# Mutating a nanobody against a bacterial transcriptional regulator

Target, a bacterial transcriptional regulator (possibly a single domain): MGFVSKEKFAVEVGKRIKKYREEAGMSQEELAHKCEMYRTYIGHLENGRYSPSAYILMKIAKSLKTPIQNLYP

Starting nanobody: QVQLQESGGGLVQAGGSLRLSCAAAGRTSSIIAVGWFRQAPGKEREFVGTMELSDDSTYYADSVKGRFIISRDNAKNTVYLQMNSLKPEDTAVYYCAALVLDEDTGTLYEYWGQGTQVTVSS

Folding the sequences together gives this model.
Amino acid sequence: MGFVSKEKFAVEVGKRIKKYREEAGMSQEELAHKCEMYRTYIGHLENGRYSPSAYILMKIAKSLKTPIQNLYP
Amino acid sequence: QVQLQESGGGLVQAGGSLRLSCAAAGRTSSIIAVGWFRQAPGKEREFVGTMELSDDSTYYADSVKGRFIISRDNAKNTVYLQMNSLKPEDTAVYYCAALVLDEDTGTLYEYWGQGTQVTVSS
Repeated sequence: MGFVSKEKFAVEVGKRIKKYREEAGMSQEELAHKCEMYRTYIGHLENGRYSPSAYILMKIAKSLKTPIQNLYP
Repeated sequence: QVQLQESGGGLVQAGGSLRLSCAAAGRTSSIIAVGWFRQAPGKEREFVGTMELSDDSTYYADSVKGRFIISRDNAKNTVYLQMNSLKPEDTAVYYCAALVLDEDTGTLYEYWGQGTQVTVSS
């Protein structure tokens, strides 16, 4: 097995962001507020339209109060 | 591949105004948003406001809404923070940050400036 495609990776990361956001009891708007400069992109990230860099993903994990490894497939 | 330089900080009396500049260099066409942040001594960095470069829409923290205005000059690749009705609690190092989209990979990155000091005396 080779590496997953960039598109499939982005979709899986987005699903995990959504999963842990919902487990934290946050609306998409609440997470967006905590993400400040990324606020308009939370939906795009959850839908796998874009990938966050490692640094951006770390800030999302902190906002969700979840270890960053939970957001990686 | 984006470099940001803040300028315009200084000492100002309460009630005064100051305009900060964030000059961008490098692959500036990849910047999709610019945000302003500030950090007072002993405190965590706090969000001030952001501008989407596609449509110039802005969003501000409640603490500065109505007093601070973000604008830009496309010809100079510069985003401004106009700070009006300044209060001593606005004293901080102000940072600009750029959200960059790498269209080849679809990955979002964040780049930061070095900061400029704003001191508001009572």

Numbering runs sequentially along each chain, not by an antibody scheme. All structures and outcomes here were computed predictions, untested by experiment.

The site combined target helix residues, including T40, Y41, I56 and K59, with loops around E36–Y38 and R49–S53. Initially, binder I32, E52, L99 and L108 surrounded target Y41. In CDR3, G106 and L108 paired their backbones with target S51, L108 also bonded to target S53, and E110 formed a salt bridge with target K59. Each round mutated the incumbent, the best design so far.

## Round 1: I32->L

I32->L was predicted to leave the nanobody binding more tightly. This CDR1 residue rested against target Y41 before and after. Leucine branches farther from the backbone than isoleucine, which may have fitted the ring better. L32 was carried forward.

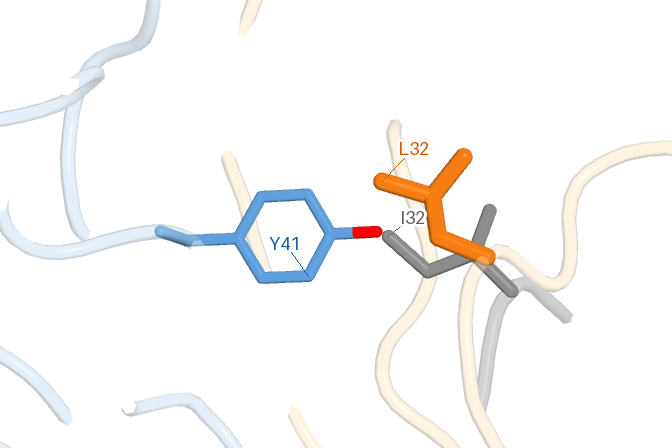
I32->L beside target Y41, with the old side chain gray, the new one orange and target residues blue. Throughout, dashed lines are the polar contacts of just the one model drawn; only those that persist from model to model count as bonds in the text.

## Round 2: A33->Y

Versus the incumbent, A33->Y was predicted to bind far worse. The CDR1 alanine had no consistent target contact, and the much larger tyrosine left this variant without a reliable placement, so the contacts offered no explanation. The incumbent stayed.

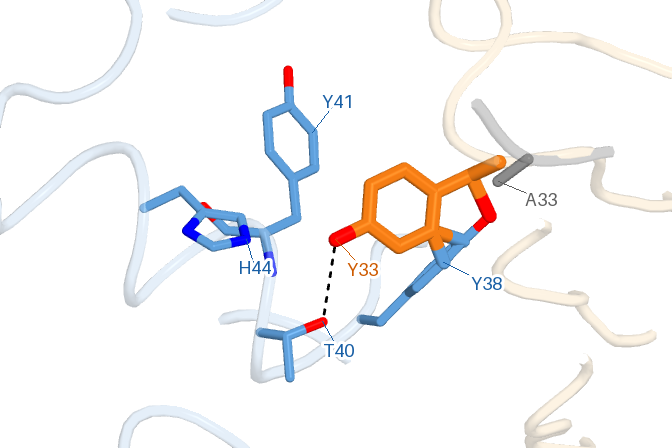
A33->Y with target Y38, T40, Y41 and H44.

## Round 3: L32->D + G106->T + L108->F

When introduced, L32->D + G106->T + L108->F severely impaired predicted binding and was dropped. No dependable complex emerged. Aspartate put charge where leucine had met target Y41, threonine restricted a backbone bonded to target S51, and phenylalanine added bulk beside target Y41, L45 and Y50. Any of these could have been responsible.

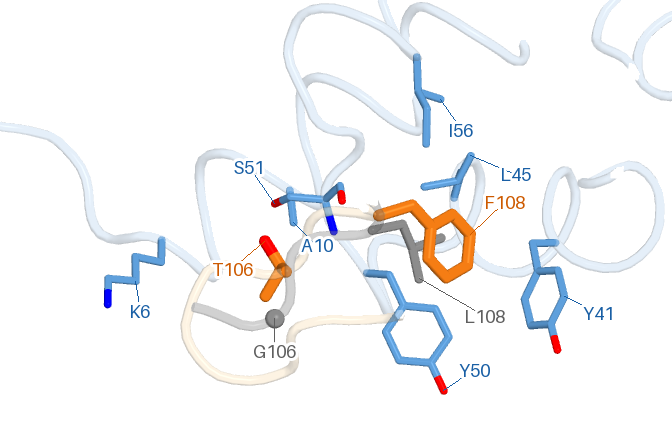
L108->F and G106->T overlaid on the earlier pose, with target Y41, L45, Y50 and S51.

## Round 4: T107->N + Y109->N + E110->V

The model said T107->N + Y109->N + E110->V greatly weakened the interface, leaving its geometry uncertain. Binder T107 and Y109 had lain against target S53, while E110 had touched target M37 and Y55 and paired with K59. Valine cannot make that salt bridge, though its share of the loss was unknown. None was kept.

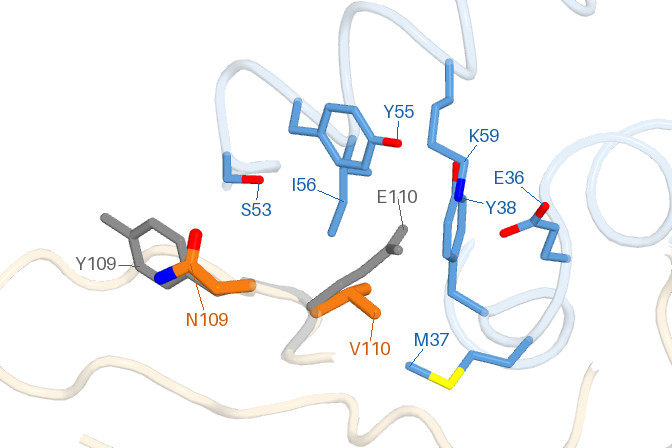
E110->V and Y109->N overlaid on the earlier pose, with target M37, S53, Y55 and K59.

## Round 5: E110->T

Per the model, E110->T probably lowered affinity sharply, and it was discarded. The variant could not be placed reliably. Threonine is short and neutral, so this lone mutation suggested that reaching target K59 with a negative charge mattered.

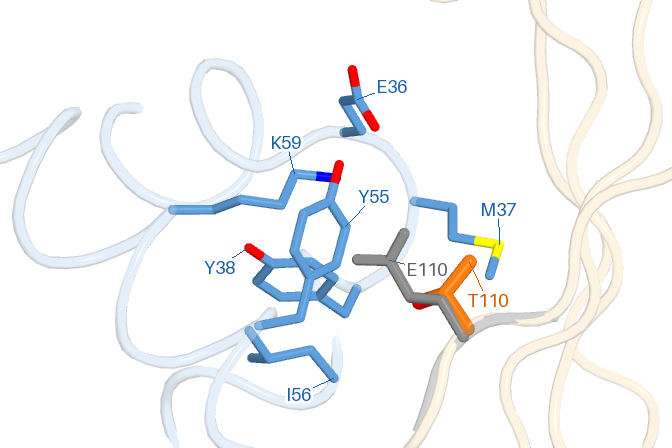
E110->T overlaid on the earlier pose, with target M37, Y55 and K59.

## Round 6: Y59->F + L101->F + L108->F

Y59->F + L101->F + L108->F was expected to leave the nanobody binding far less tightly. Binder Y59, previously against target R39, lost its hydroxyl, and both leucines touching target Y50 became rigid rings. Crowding was plausible, but there was no trustworthy structure to check. The incumbent held.

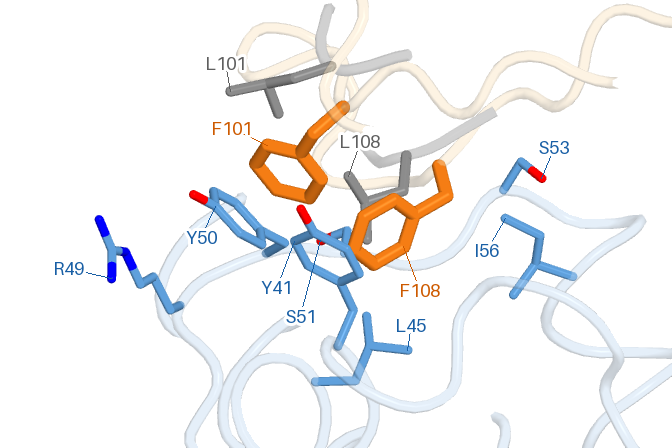
L108->F and L101->F overlaid on the earlier pose, with target Y41, L45 and Y50.

## Round 7: L108->I

Against the incumbent, L108->I bound worse in the model. The backbone hydrogen bonds to target S51 and S53 survived, as did contact with target Y50, but the side chain traded target Y41 and L45 for I56. Leucine's shape apparently reached that hydrophobic patch better than its isomer's, and L108 remained.

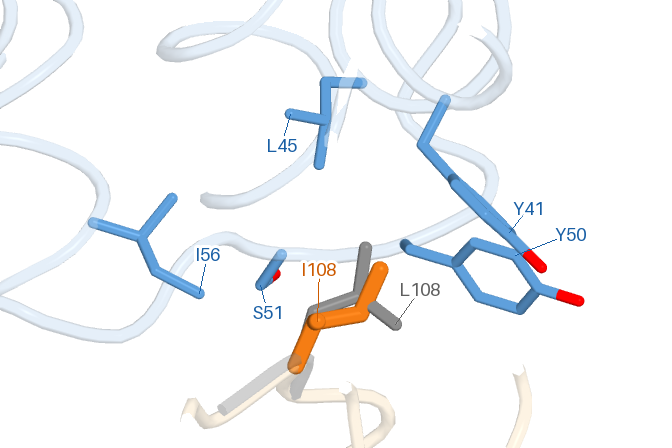
L108->I with target Y41, L45, Y50 and I56.

## Round 8: Y109->Q

Once in the nanobody, Y109->Q badly impaired computed binding and was rejected. The tyrosine had leaned on target S53, whereas glutamine gave no credible arrangement. That modest contact hardly explained so large a loss; the ring may also have supported the shape of CDR3.

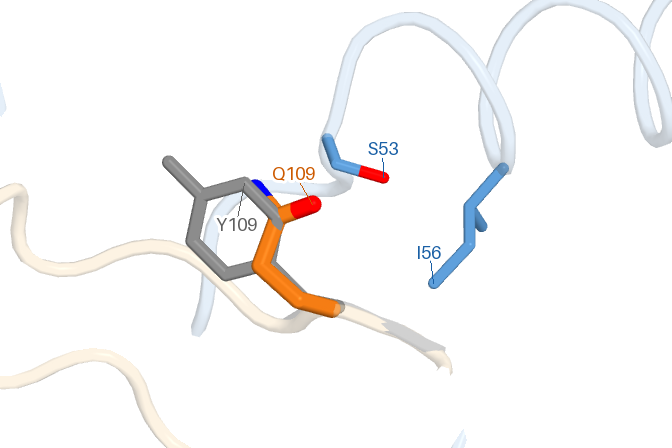
Y109->Q overlaid on the earlier pose, with target S53 and I56.

## Round 9: Y59->Q + A97->V + L99->R

The model indicated that Y59->Q + A97->V + L99->R weakened the interface drastically, leaving the docking unresolved. Binder Y59 had contacted target R39, A97 had touched target M37, and L99 had nestled against target M37, Y38 and Y41. Arginine may have suited that largely nonpolar patch poorly, but it was not tested alone. All three were dropped.

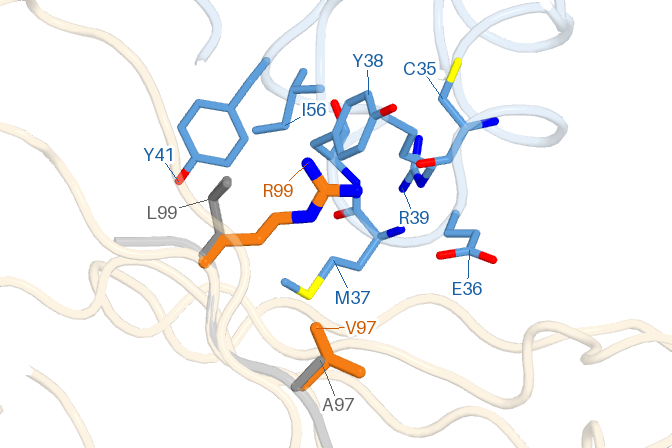
L99->R and A97->V overlaid on the earlier pose, with target M37, Y38 and Y41.

## Round 10: G106->N

According to the model, G106->N probably boosted affinity. Asparagine kept the backbone hydrogen bond to target S51 and laid a side chain against target Y50, covering surface that glycine could not. This likely helped, although binder T50 also gained contact with target M37. N106 joined L32 in the incumbent.

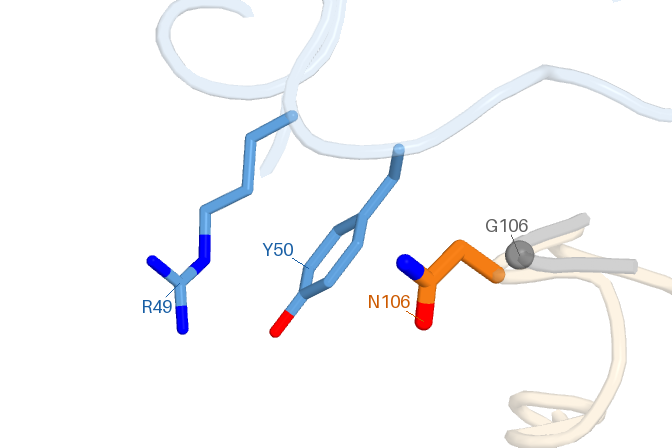
G106->N with target R49 and Y50.

## Round 11: L32->E + T107->L + L108->Q

L32->E + T107->L + L108->Q was predicted to loosen binding greatly, and none was retained. No convincing complex formed. Both leucines contacting target Y41 became polar or charged, plausibly sacrificing hydrophobic packing. That effect could not be separated from replacing binder T107 beside target S51 and S53.

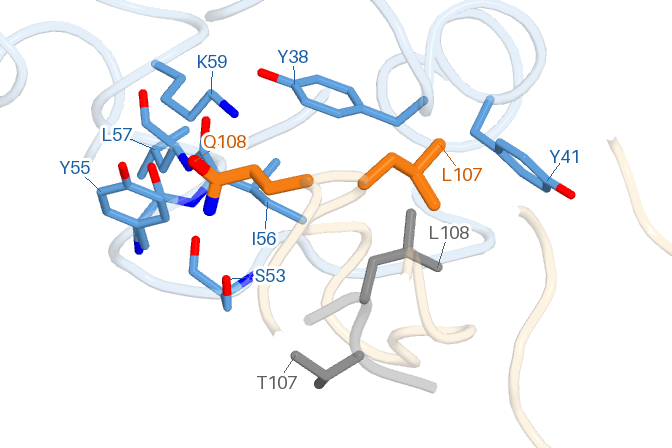
L108->Q and T107->L overlaid on the earlier pose, with target Y41, S53, Y55 and I56.

## Round 12: E52->L

Compared with the incumbent, E52->L was predicted to bind worse. Leucine at this CDR2 position still touched target Y41 but lost glutamate's hydrogen bonds to target T40 and Y41. A new contact between binder F37 and target M37 apparently did not compensate. E52 stayed.

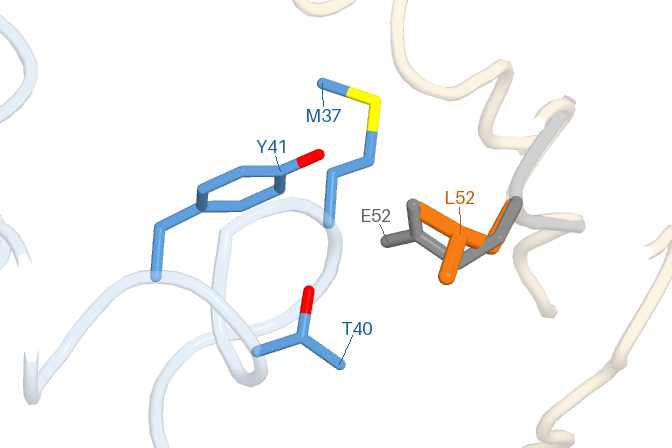
E52->L with target M37, T40 and Y41.

## Round 13: Y59->M + L99->M + Y109->T

When introduced, Y59->M + L99->M + Y109->T heavily impaired modelled binding and was set aside. Binder M59 still met target R39 but lacked tyrosine's hydrogen bond to target H33. M99 kept target Y38 and Y41 while losing M37, and T109 only grazed target S53 and I56. Binder L108 also lost a backbone hydrogen bond to target S53, and E110 left target M37, suggesting that the disturbance spread along CDR3.

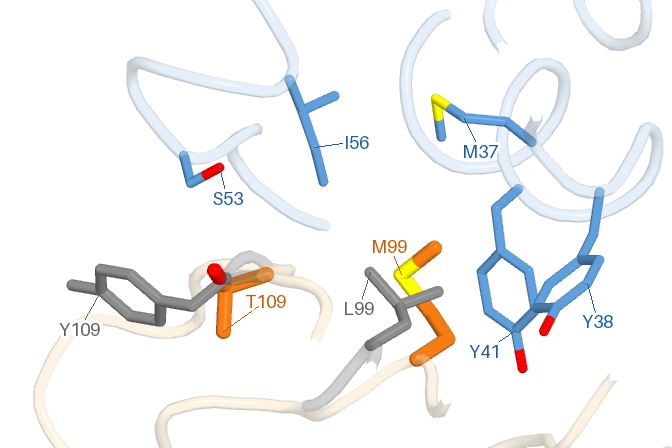
L99->M and Y109->T with target M37, Y38, Y41, S53 and I56.

## Round 14: A33->Y + G35->A + L99->I

The model said A33->Y + G35->A + L99->I strengthened the interface, and all three entered the incumbent. Where alanine had merely brushed target M37, binder Y33 lay against target Y38 and Y41 and hydrogen-bonded to the Y38 backbone. Binder I99 withdrew from those rings, only skimming target M37 and I56. A35 made no lasting contact, and glycine had scarcely reached target M37.

Elsewhere, binder L32 gained target Y50, binder R45 gained target E36, and binder T50 moved from target M37 to Y38. Binder F47 lost target E36, and E52 lost its hydrogen bond to target T40.

A33->Y alone had fared far worse in round 2. Perhaps I99 now vacated room for the ring, but A35 or the previously acquired N106 could also have made the difference.

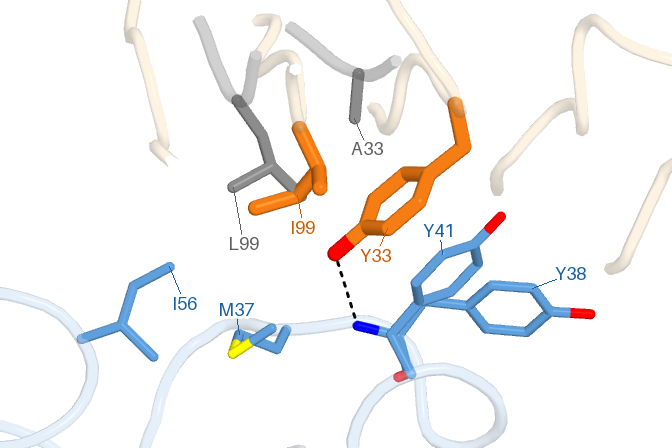
L99->I and A33->Y with target M37, Y38, Y41 and I56.

## Round 15: T107->V

Per the model, T107->V probably cut affinity steeply, so T107 remained. Valine kept contact with target S53 but lost target S51. Packing also disappeared between binder R45 and target E36, and between binder E52 and target Y38. Since valine merely swaps a hydroxyl for a methyl, polarity seemed valuable beside these serines, although no hydrogen bond from that hydroxyl had been seen.

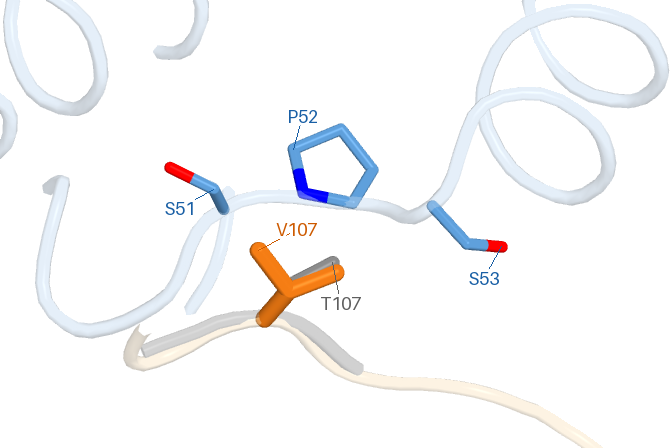
T107->V with target S51, P52 and S53.

## Round 16: E110->L

E110->L was predicted to leave the nanobody binding much less tightly and was not adopted. Glutamate had rested on target Y55 and paired with target K59; leucine gave no well-defined complex. As with threonine and valine here, losing the charge was the likeliest cause.

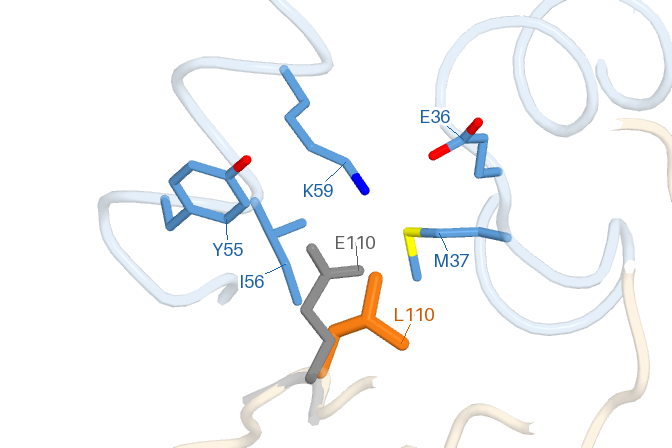
E110->L overlaid on the earlier pose, with target Y55, I56 and K59.

## The resulting design

The best design overall: QVQLQESGGGLVQAGGSLRLSCAAAGRTSSILYVAWFRQAPGKEREFVGTMELSDDSTYYADSVKGRFIISRDNAKNTVYLQMNSLKPEDTAVYYCAAIVLDEDTNTLYEYWGQGTQVTVSS

It carried I32->L + A33->Y + G35->A + L99->I + G106->N and was predicted to bind far better than the start, with moderate confidence in its modelled interface.

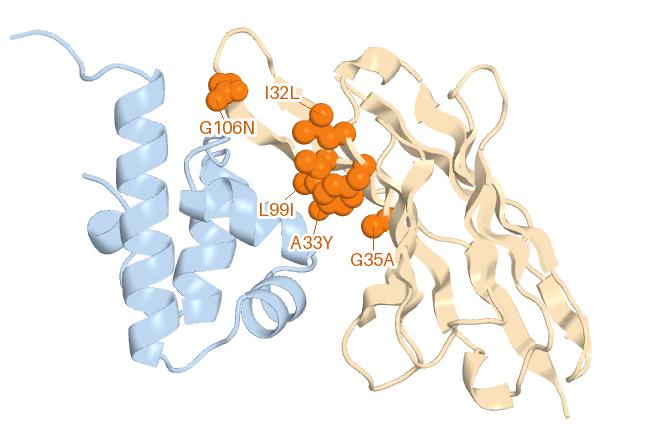
The final complex, with the target pale blue, the binder pale orange and side chains differing from the start as orange spheres.

## What this target wants

The predictions favored closely fitted hydrophobic and aromatic side chains around the target's tyrosines: binder L32 on target Y41 and Y50, binder L108 on target L45 and Y50, and binder Y33 on target Y38 and Y41. Y33 was favored only in a design that also held A35, I99 and N106.

They also favored CDR3 backbone pairing with target S51 and S53, with asparagine at binder position 106, a small hydroxyl-bearing residue at 107 and tyrosine at 109. Glutamates supplied polar anchors, with binder E52 hydrogen-bonding to target Y41 and binder E110 pairing with target K59.

The predictions argued against neutralizing E110, making E52 or T107 nonpolar, removing the Y109 ring, or changing the branching of L108. Charges at binder positions 32 or 99 and phenylalanine at 108 also looked unfavorable, though only in combinations where their individual effects remained unknown.